Mutating a nanobody against an Inhella PEP-CTERM sorting domain-containing protein

Target, the PEP-CTERM sorting domain-containing protein from Inhella: MIQTFRRHVAGLFAALSLAAAGTASAAPVLGAQLYWQGGDVTIEVQATSAGFTSELRLFNPNATSTFIAYNAPNGNPVGTTVTLNTAWLDTLYNVGDELKFGIYVTNTGNTFYLGSAARNADGVIHGTIDNTARAGWLRVGFEDLYGGGDRDYDDNVFDFRGSVRTTAQVSEPAALALVGLALVGAGFARRRGQRA

Starting nanobody, numbered sequentially along the chain: QVQLQESGGGLVQAGGSLRLSCAASGSISSINGMGWYRQAPGKQRELVAVIPGRGINYADSVKGRFTISRDNAKNTVYLQMDSLRPEDTAVYYCNAKNFVWIGDEYWGQGTQVTVSS

Co-folded model of the target and the binder:
């Protein structure tokens, strides 16, 4: 009884959160951020007209960064795919943590982060997230010039899918409250030693 | 695993030339890109040159003076450094990146380049 109720409540909260997120996004969103949802994350290199070559990197909580891919056209071919598997992500992240992506522009040595302008040395937003460009994917675009350039965010383009969500997909305070209630309920159902 | 062995560093007068070599061995079939980084005392490590899968890319500070090349048969990358300046003084590191296993980025031990004025 308690185990079944806990599973049903958790499933309901997950369904509500997913539905709400799917209806709220307007893209592209300047300065949006990515958050881990507890499973695999897949990244695919997309076409660009960029003259610079950059490293897409994940900036980890332990002050390291992880190389993902070079942008097209002079780096990795369009369609190149990298998967961050759950086992690896679990070594550095908890569910709900931000996945802080950025680009290291090899030509200039500049690093620009996805997210708010305050993250970047030039005080400018360098990244966007578009959840409408490709069904089932989040399209991340970067501007690779110090000071922001022409601000079309197509110098580096990477599509993301899997256990990742954007800030623009957090659409309802009620969904967050229901998730909180589910966690309290799961805590009551979980007793010392009953699950490992 | 990938091992990187650098050679060719040394002391040279300004205006001179050096050629660095980096031989890769081990599980090299999945290496995506290779290149050279450098770190001067008190500075952050910076890219010098890279072959990032397709094409070749240089830091603006070395463009026109340095040439990277790769011998795929020997799994070796070279950095030809011409018209050397005192500001090129640094430890030069070979780097290799891998797509098959995420997080696989490999570094050599580094080779010192000193350019005297």
């Amino acid at each position: 009884m308690i185990q079944t109720f806990r599973r049903h409540v958790a499933g309901l909260f997950a369904a509500l959160s997913l539905a709400a997120a799917g209806t709220a996004s307007a893209a592209p969103v300047l300065g949006a951020q990515l958050y881990w949802q507890g499973g695999d994350v897949t990244i695919e290199v997309q076409a660009t007209s960029a003259g610079f070559t950059s490293e897409l990197r994940l900036f980890n909580p332990n002050a390291t960064s992880t190389f993902i891919a070079y942008n097209a056209p002079n780096g990795n071919p369009v369609g190149t795919t990298v998967t961050l598997n759950t086992a690896w992500l679990d070594t550095l992240y908890n569910v709900g943590d931000e996945l802080k992506f950025g680009i290291y522009v090899t030509n200039t040595g500049n690093t620009f982060y996805l997210g708010s302008a305050a993250r970047n040395a030039d005080g400018v937003i360098h990244g966007t997230i578009d959840n409408t460009a490709r069904a089932g994917w989040l399209r991340v675009g970067f501007e690779d010039l110090y000071g922001g350039g022409d601000r079309d965010y197509d110098d580096n383009v990477f599509d993301f899918r899997g256990s990742v969500r954007t800030t623009a997909q957090v659409s309802e305070p009620a969904a967050l409250a229901l998730v909180g209630l589910a966690l309290v309920g799961a805590g009551f159902a979980r007793r010392r030693g009953q699950r490992a | 695993q990938v091992q990187l062995q650098e050679s060719g560093g040394g002391l040279v007068q300004a205006g001179g030339s050096l050629r660095l070599s980096c031989a890769a061995s081990g599980s090299i079939s999945s290496i995506n890109g290779m290149g050279w980084y450098r770190q001067a005392p008190g500075k952050q490590r910076e890219l010098v040159a890279v072959i990032p899968g397709r094409g070749i890319n240089y830091a603006d500070s070395v463009k026109g003076r340095f040439t990277i090349s790769r011998d795929n048969a020997k799994n070796t990358v070279y950095l030809q450094m011409d018209s050397l300046r005192p500001e090129d003084t640094a430890v030069y590191y070979c780097n290799a990146k891998n797509f098959v296993w995420i997080g696989d980025e490999y570094w050599g031990q580094g080779t010192q380049v000193t350019v005297s004025s």

All structures and effects on binding described here were computed by a predictive model, not measured in a laboratory.

1. The first variant was P52->M/N57->D/I102->P. In CDR2, P52 lay against target T53, Y70 and G75, while N57 touched T53 and hydrogen-bonded to T106 and N107. In CDR3, I102 contacted target T66, V82, L84 and W88. The variant was predicted to bind far worse, and the starting design remained the parent sequence. No reliable pose emerged, so contacts could not identify the cause.

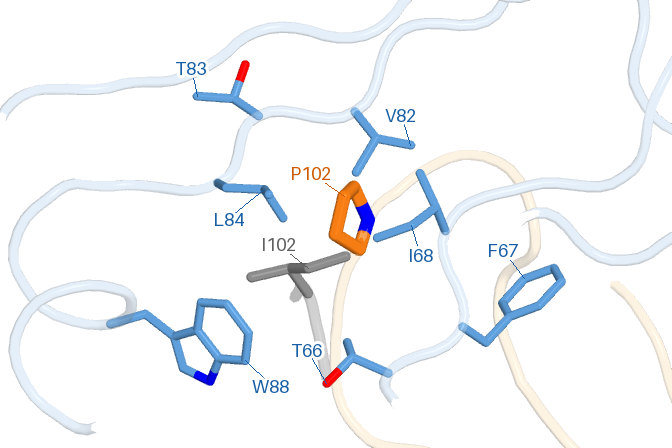
I102->P laid onto the earlier pose near target T66, V82, L84 and W88, with the old side chain gray, the new one orange and target residues blue. Dashes in these pictures mark polar contacts in a single prediction; the discussion ignores those that don't recur across predictions.

2. F99->M/I102->P altered two CDR3 residues. F99 had rested on target F67, N76 and T80, and I102 on the patch around V82 and L84. The pair was predicted to improve binding and became the parent sequence. M99 kept only target T80, and P102 merely brushed W88, so contacts did not explain the gain. Proline may have stiffened the loop, but neither mutation was tested alone.

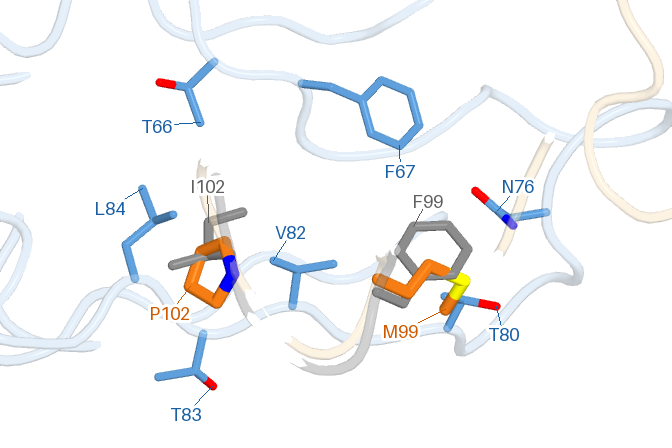
F99->M/I102->P near target F67, T80, V82 and L84.

3. P52->M/R54->N/A59->R lay entirely in CDR2. P52 touched target T53, Y70 and G75, R54 leaned on P77, and A59 grazed T106 and N107. This variant scored far above the parent sequence and replaced it. M52 added target N74 to its contacts, N54 hydrogen-bonded to the backbone of P73 and G75, and R59 made only light contact. The binder's I56 backbone also gained a hydrogen bond to target N74. A closer fit along this target loop plausibly drove the gain. With P52->M and I102->P now both accepted, N57->D became the main suspect in variant 1.

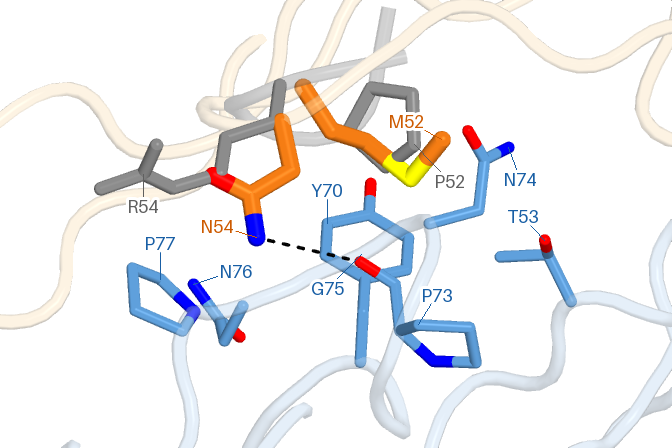
P52->M/R54->N beside target T53, Y70 and the P73 to P77 loop.

4. R59->A/W101->V/D104->E came next. R59 skimmed target Y104 and T106 to G109. In CDR3, W101 covered target T66, I68, T83, L84 and W88, while D104 had no stable partner. The combination was computed to be favorable and became the parent sequence. Neither V101 nor E104 held a contact, but K97 gained a hydrogen bond to target Y70, and M99 met Y70 and bonded through its backbone to N76. Removing the bulky tryptophan may have let CDR3 settle, outweighing the lost hydrogen bonds from N32 to target N76 and from N54 to target P73.

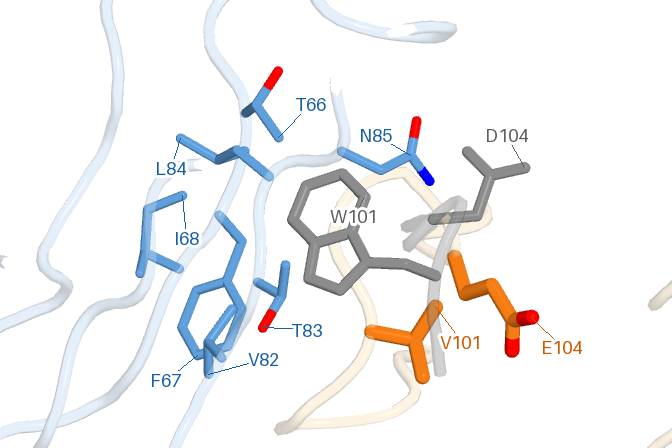
W101->V/D104->E near target T66, I68, T83 and L84.

5. In Y58->F/A59->F/E105->G, the two CDR2 residues had lightly touched target T106 and N107, and E105 in CDR3 had formed a salt bridge with target R57. The mutations were predicted to be very harmful and were dropped. The nanobody adopted another pose, with both phenylalanines near target T81 and G105 touching nothing consistently. Losing the salt bridge may have unseated it, though added bulk at position 59 could also have contributed.

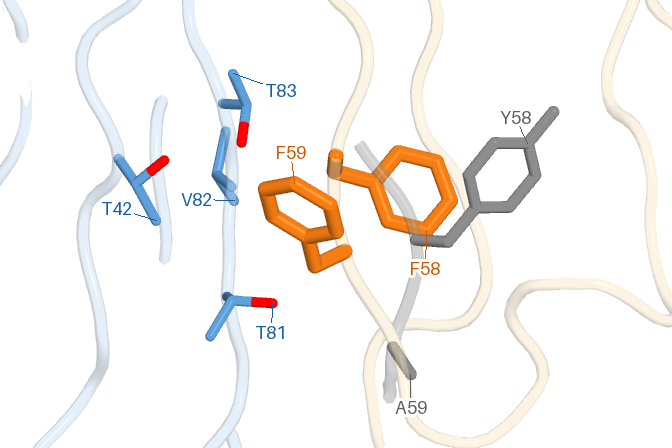
Y58->F/A59->F near target T81 and V82, with the old binder laid onto the new pose.

6. N57->D/M99->F/V100->A replaced the asparagine bonded to target T106 and N107, the methionine against Y70 and N76, and a CDR3 valine that grazed N76 and T80 to V82. It scored below the parent sequence and was not kept. D57 bonded to target T53 and N107 but no longer T106, F99 lay on T80, and A100 lost contact. The bonds from I56 to target N74 and from K97 to target Y70 also vanished, suggesting that both loops had loosened.

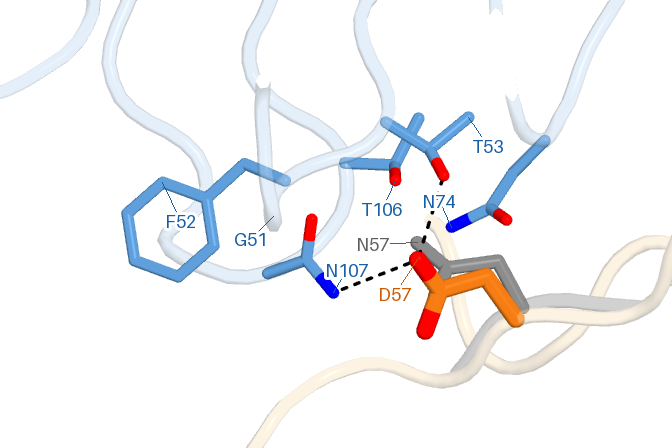
N57->D among target T53, T106 and N107.

7. A59->Q/M99->L/E105->Y changed the slight contact with target T106 and N107, the methionine at Y70 and N76, and the salt bridge to R57. Binding was predicted to be severely impaired, so the parent sequence stood. Q59 remained peripheral, L99 shifted to target A69 and V82, and Y105 touched F67 and hydrogen-bonded to R57. A neutral hydrogen bond was probably a poor substitute for a charge pair, and branched leucine may have fitted less well than flexible methionine.

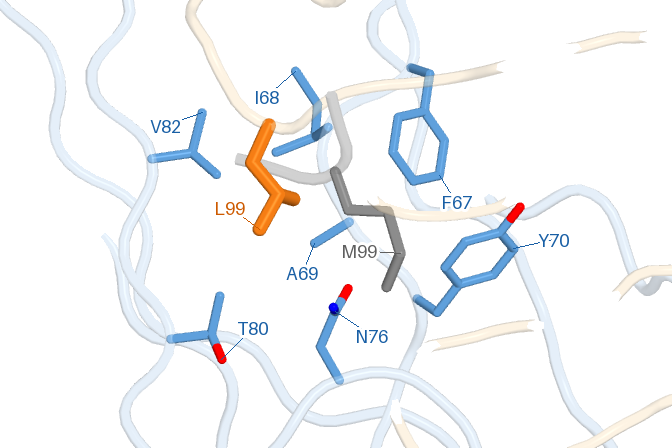
M99->L near target A69, Y70, N76 and V82.

8. N57->T/E105->N involved two polar contacts, the hydrogen bonds to target T106 and N107 and the salt bridge to target R57. The variant was predicted to bind much worse and was discarded. The model could not place it with confidence. Shorter threonine may have missed asparagine's partners, while N105 had no charge to offer the arginine.

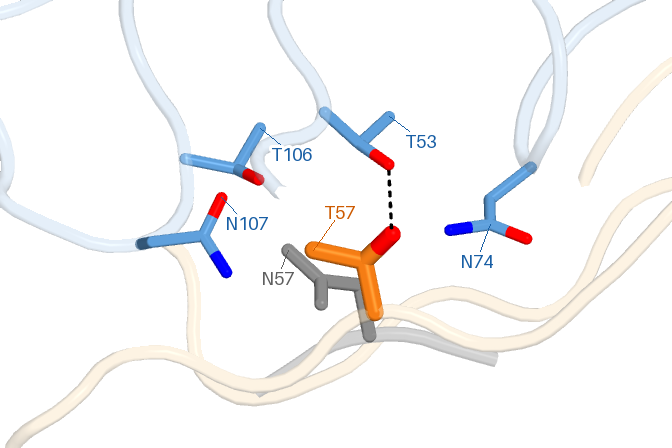
N57->T near target T53, T106 and N107.

9. I56->S/Y58->S put serines in CDR2, where the I56 backbone had bonded to target N74 and Y58 had brushed T106 and N107. It scored well below the parent sequence, which was retained. S56 made no lasting contact, and K97 traded its bond to target Y70 for a salt bridge with E55. The larger side chains may have supported the loop's shape despite touching little of the target.

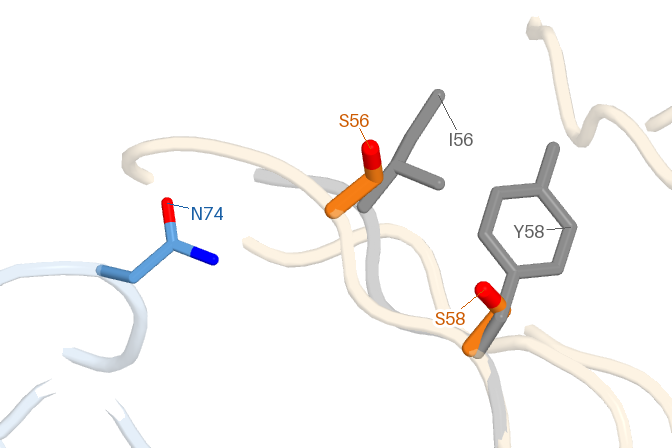
I56->S/Y58->S near target N74.

10. M52->Y/G55->L/Y58->F also concerned CDR2. M52 sat against target T53, Y70 and N74, G55 just reached N74, and Y58 lay at the edge of T106 and N107. The set was computed to be unfavorable and was rejected. Y52 moved to target F67, Y70 and N76, while L55 took over methionine's former partners. The bonds from I56 to target N74 and from K97 to target Y70 broke, perhaps through crowding.

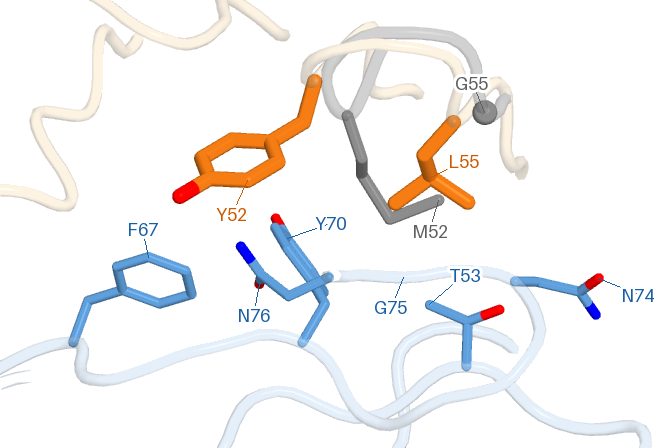
M52->Y/G55->L among target T53, F67, Y70, N74 and N76.

11. I56->P/E105->K changed the residues bonded to target N74 and R57. It was predicted to be strongly harmful, and the parent sequence was kept. The nanobody docked differently, with K105 forming a salt bridge to target D90 and hydrogen bonds to Y93 and N94. Lysine was probably repelled by target R57, and proline, lacking a backbone NH, may have disrupted the bond to N74.

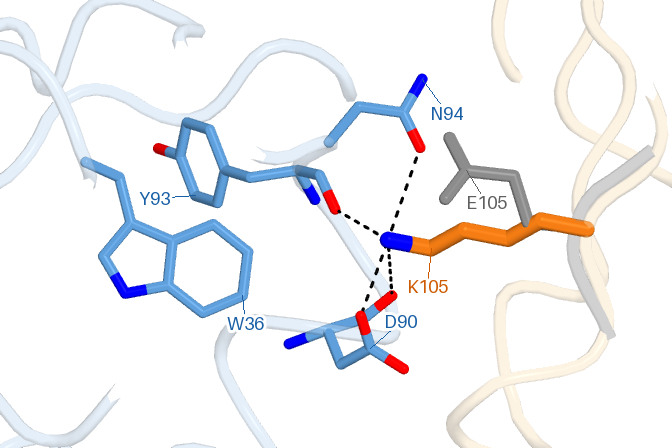
E105->K near target D90, Y93 and N94, with the old binder laid onto the new pose.

12. In Y58->N/K97->R, Y58 had skimmed target T106 and N107, while K97 in CDR3 had lain against F67 and Y70, hydrogen-bonded to Y70 and close to the like-charged R57. The pair scored far below the parent sequence and was set aside. R97 kept the Y70 bond and added a salt bridge to target E55, but the backbone bonds from I56 to target N74 and from M99 to target N76 disappeared. Either the larger arginine or the missing tyrosine ring could have shifted the loops.

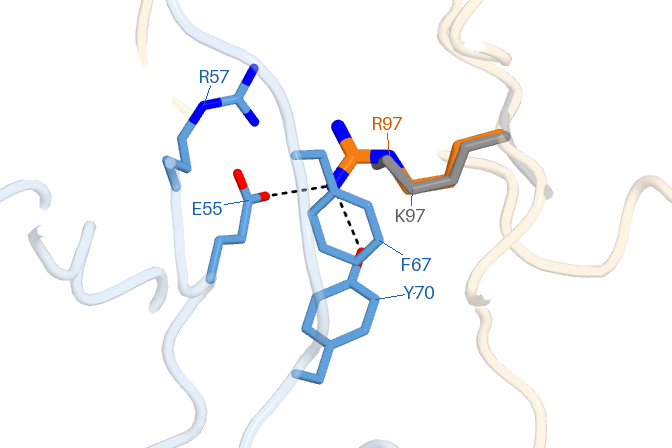
K97->R among target E55, R57, F67 and Y70.

13. P102->L/E105->R replaced the proline resting on target V82 and L84 and the glutamate paired with target R57. Much worse binding was predicted, and the parent sequence stayed. No dependable pose was found. Repulsion between the two arginines was a likely cause, possibly compounded by a more flexible CDR3.

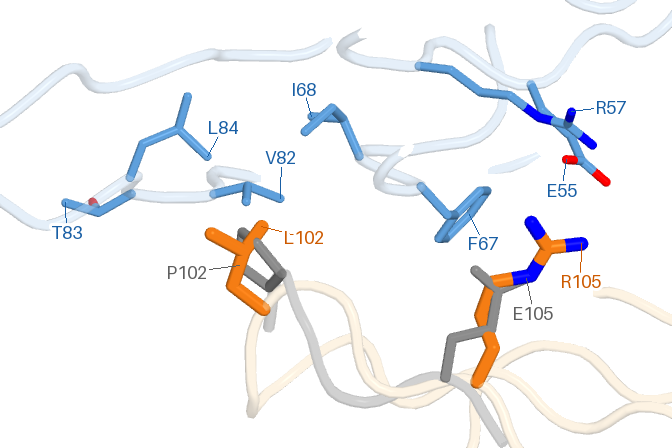
P102->L/E105->R near target R57, V82 and L84.

14. G55->E/V100->A/G103->K altered residues with only faint contacts: G55 with target N74, V100 with N76 and T80 to V82, and G103 in CDR3 with T66. The combination was computed to be highly unfavorable and was dropped. The new glutamate touched target N74 and the lysine reached W88, but M52 and I56 lost N74, and K97 lost its bond to Y70. The glycines may have allowed turns that other residues would strain.

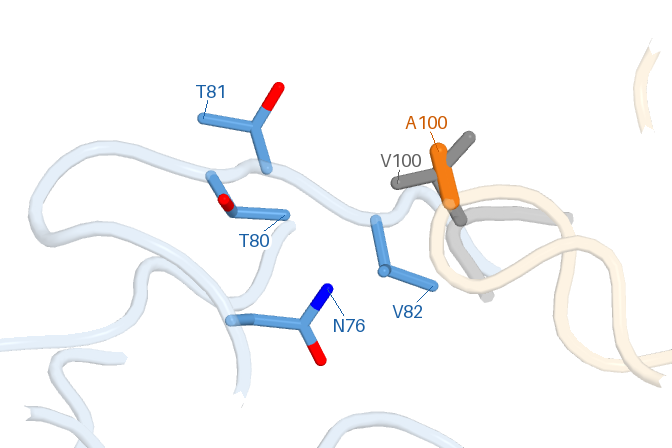
V100->A near target N76, T80, T81 and V82.

15. G55->L/A59->E enlarged two small CDR2 residues, the first grazing target N74 and the second T106 and N107. It was predicted to impair binding greatly and was not carried forward. L55 lay on target T53 and N74, M52 lost both, and the I56 backbone bond broke. With E59 still peripheral, the likelier explanation was that leucine displaced methionine.

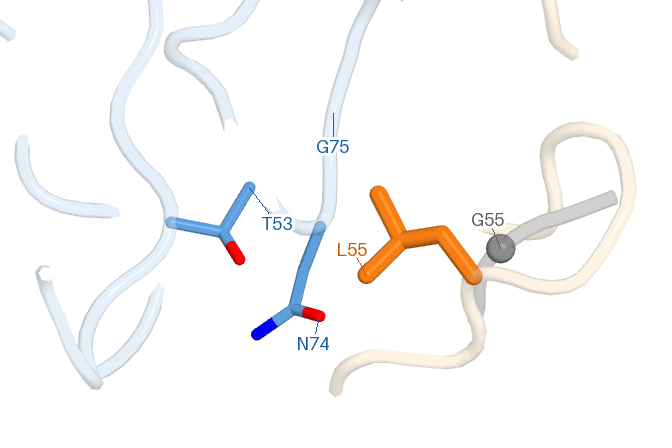
G55->L beside target T53, N74 and G75.

16. M52->I/I56->L/P102->G changed the contact with target T53, Y70 and N74, the residue bonded to N74, and the proline on V82 and L84. The variant scored far below the parent sequence and was rejected. I52 reached only target Y70 and G75, L56 lost contact, and G102 barely met T66 and L84. Branched isoleucine probably lacked methionine's reach, and glycine may have loosened CDR3.

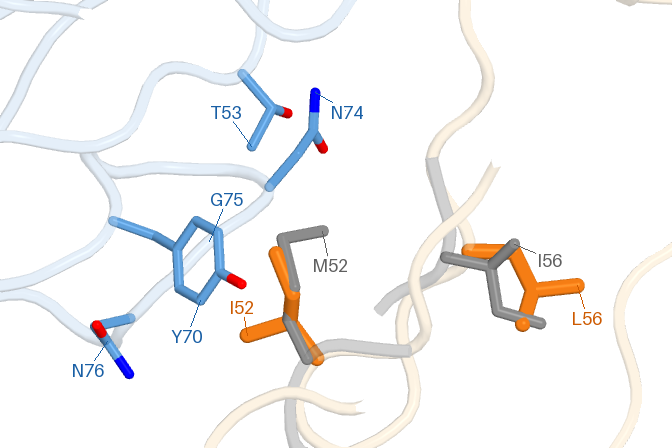
M52->I/I56->L near target T53, Y70, N74 and G75.

The best design was variant 4, carrying P52->M/R54->N/F99->M/W101->V/I102->P/D104->E. It had a confidently modelled interface and was predicted to bind far better than the starting design.

Final sequence: QVQLQESGGGLVQAGGSLRLSCAASGSISSINGMGWYRQAPGKQRELVAVIMGNGINYADSVKGRFTISRDNAKNTVYLQMDSLRPEDTAVYYCNAKNMVVPGEEYWGQGTQVTVSS

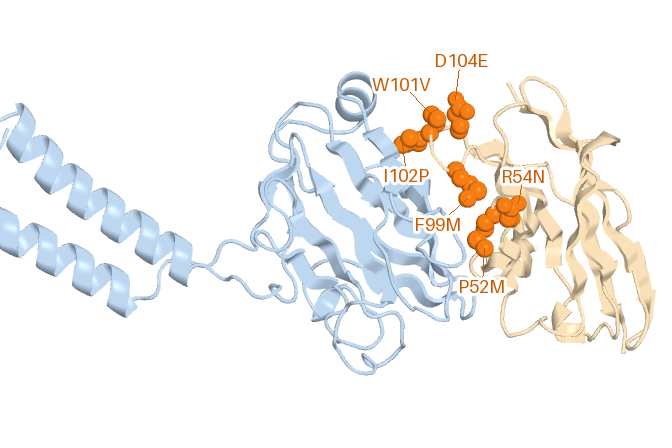
The final complex, with the target pale blue, the binder pale orange and side chains that differ from the start as orange spheres.

The predictions favored a binder that held target Y70 and the N74 to N76 loop with flexible, unbranched side chains: M52, M99 and K97. They also favored asparagine at 57 for target T106 and N107, glutamate at 105 for target R57, and proline at 102 beside target V82 and L84. In the framework, Y37 bonded to target E55 and L47 to target Y104, while D60 paired backbones with target N107, though none of these was varied. The backbone bond from I56 to target N74 was a useful indicator, since it was absent from every later variant that kept the pose.

The predictions disfavored removing or reversing the charge at 105, replacing N57, adding a side chain at G55, and putting branched or aromatic residues at 52 or 99. A salt bridge from position 97 to target E55 never rescued a variant. Because mutations always came in groups, these preferences remained inferences about individual positions.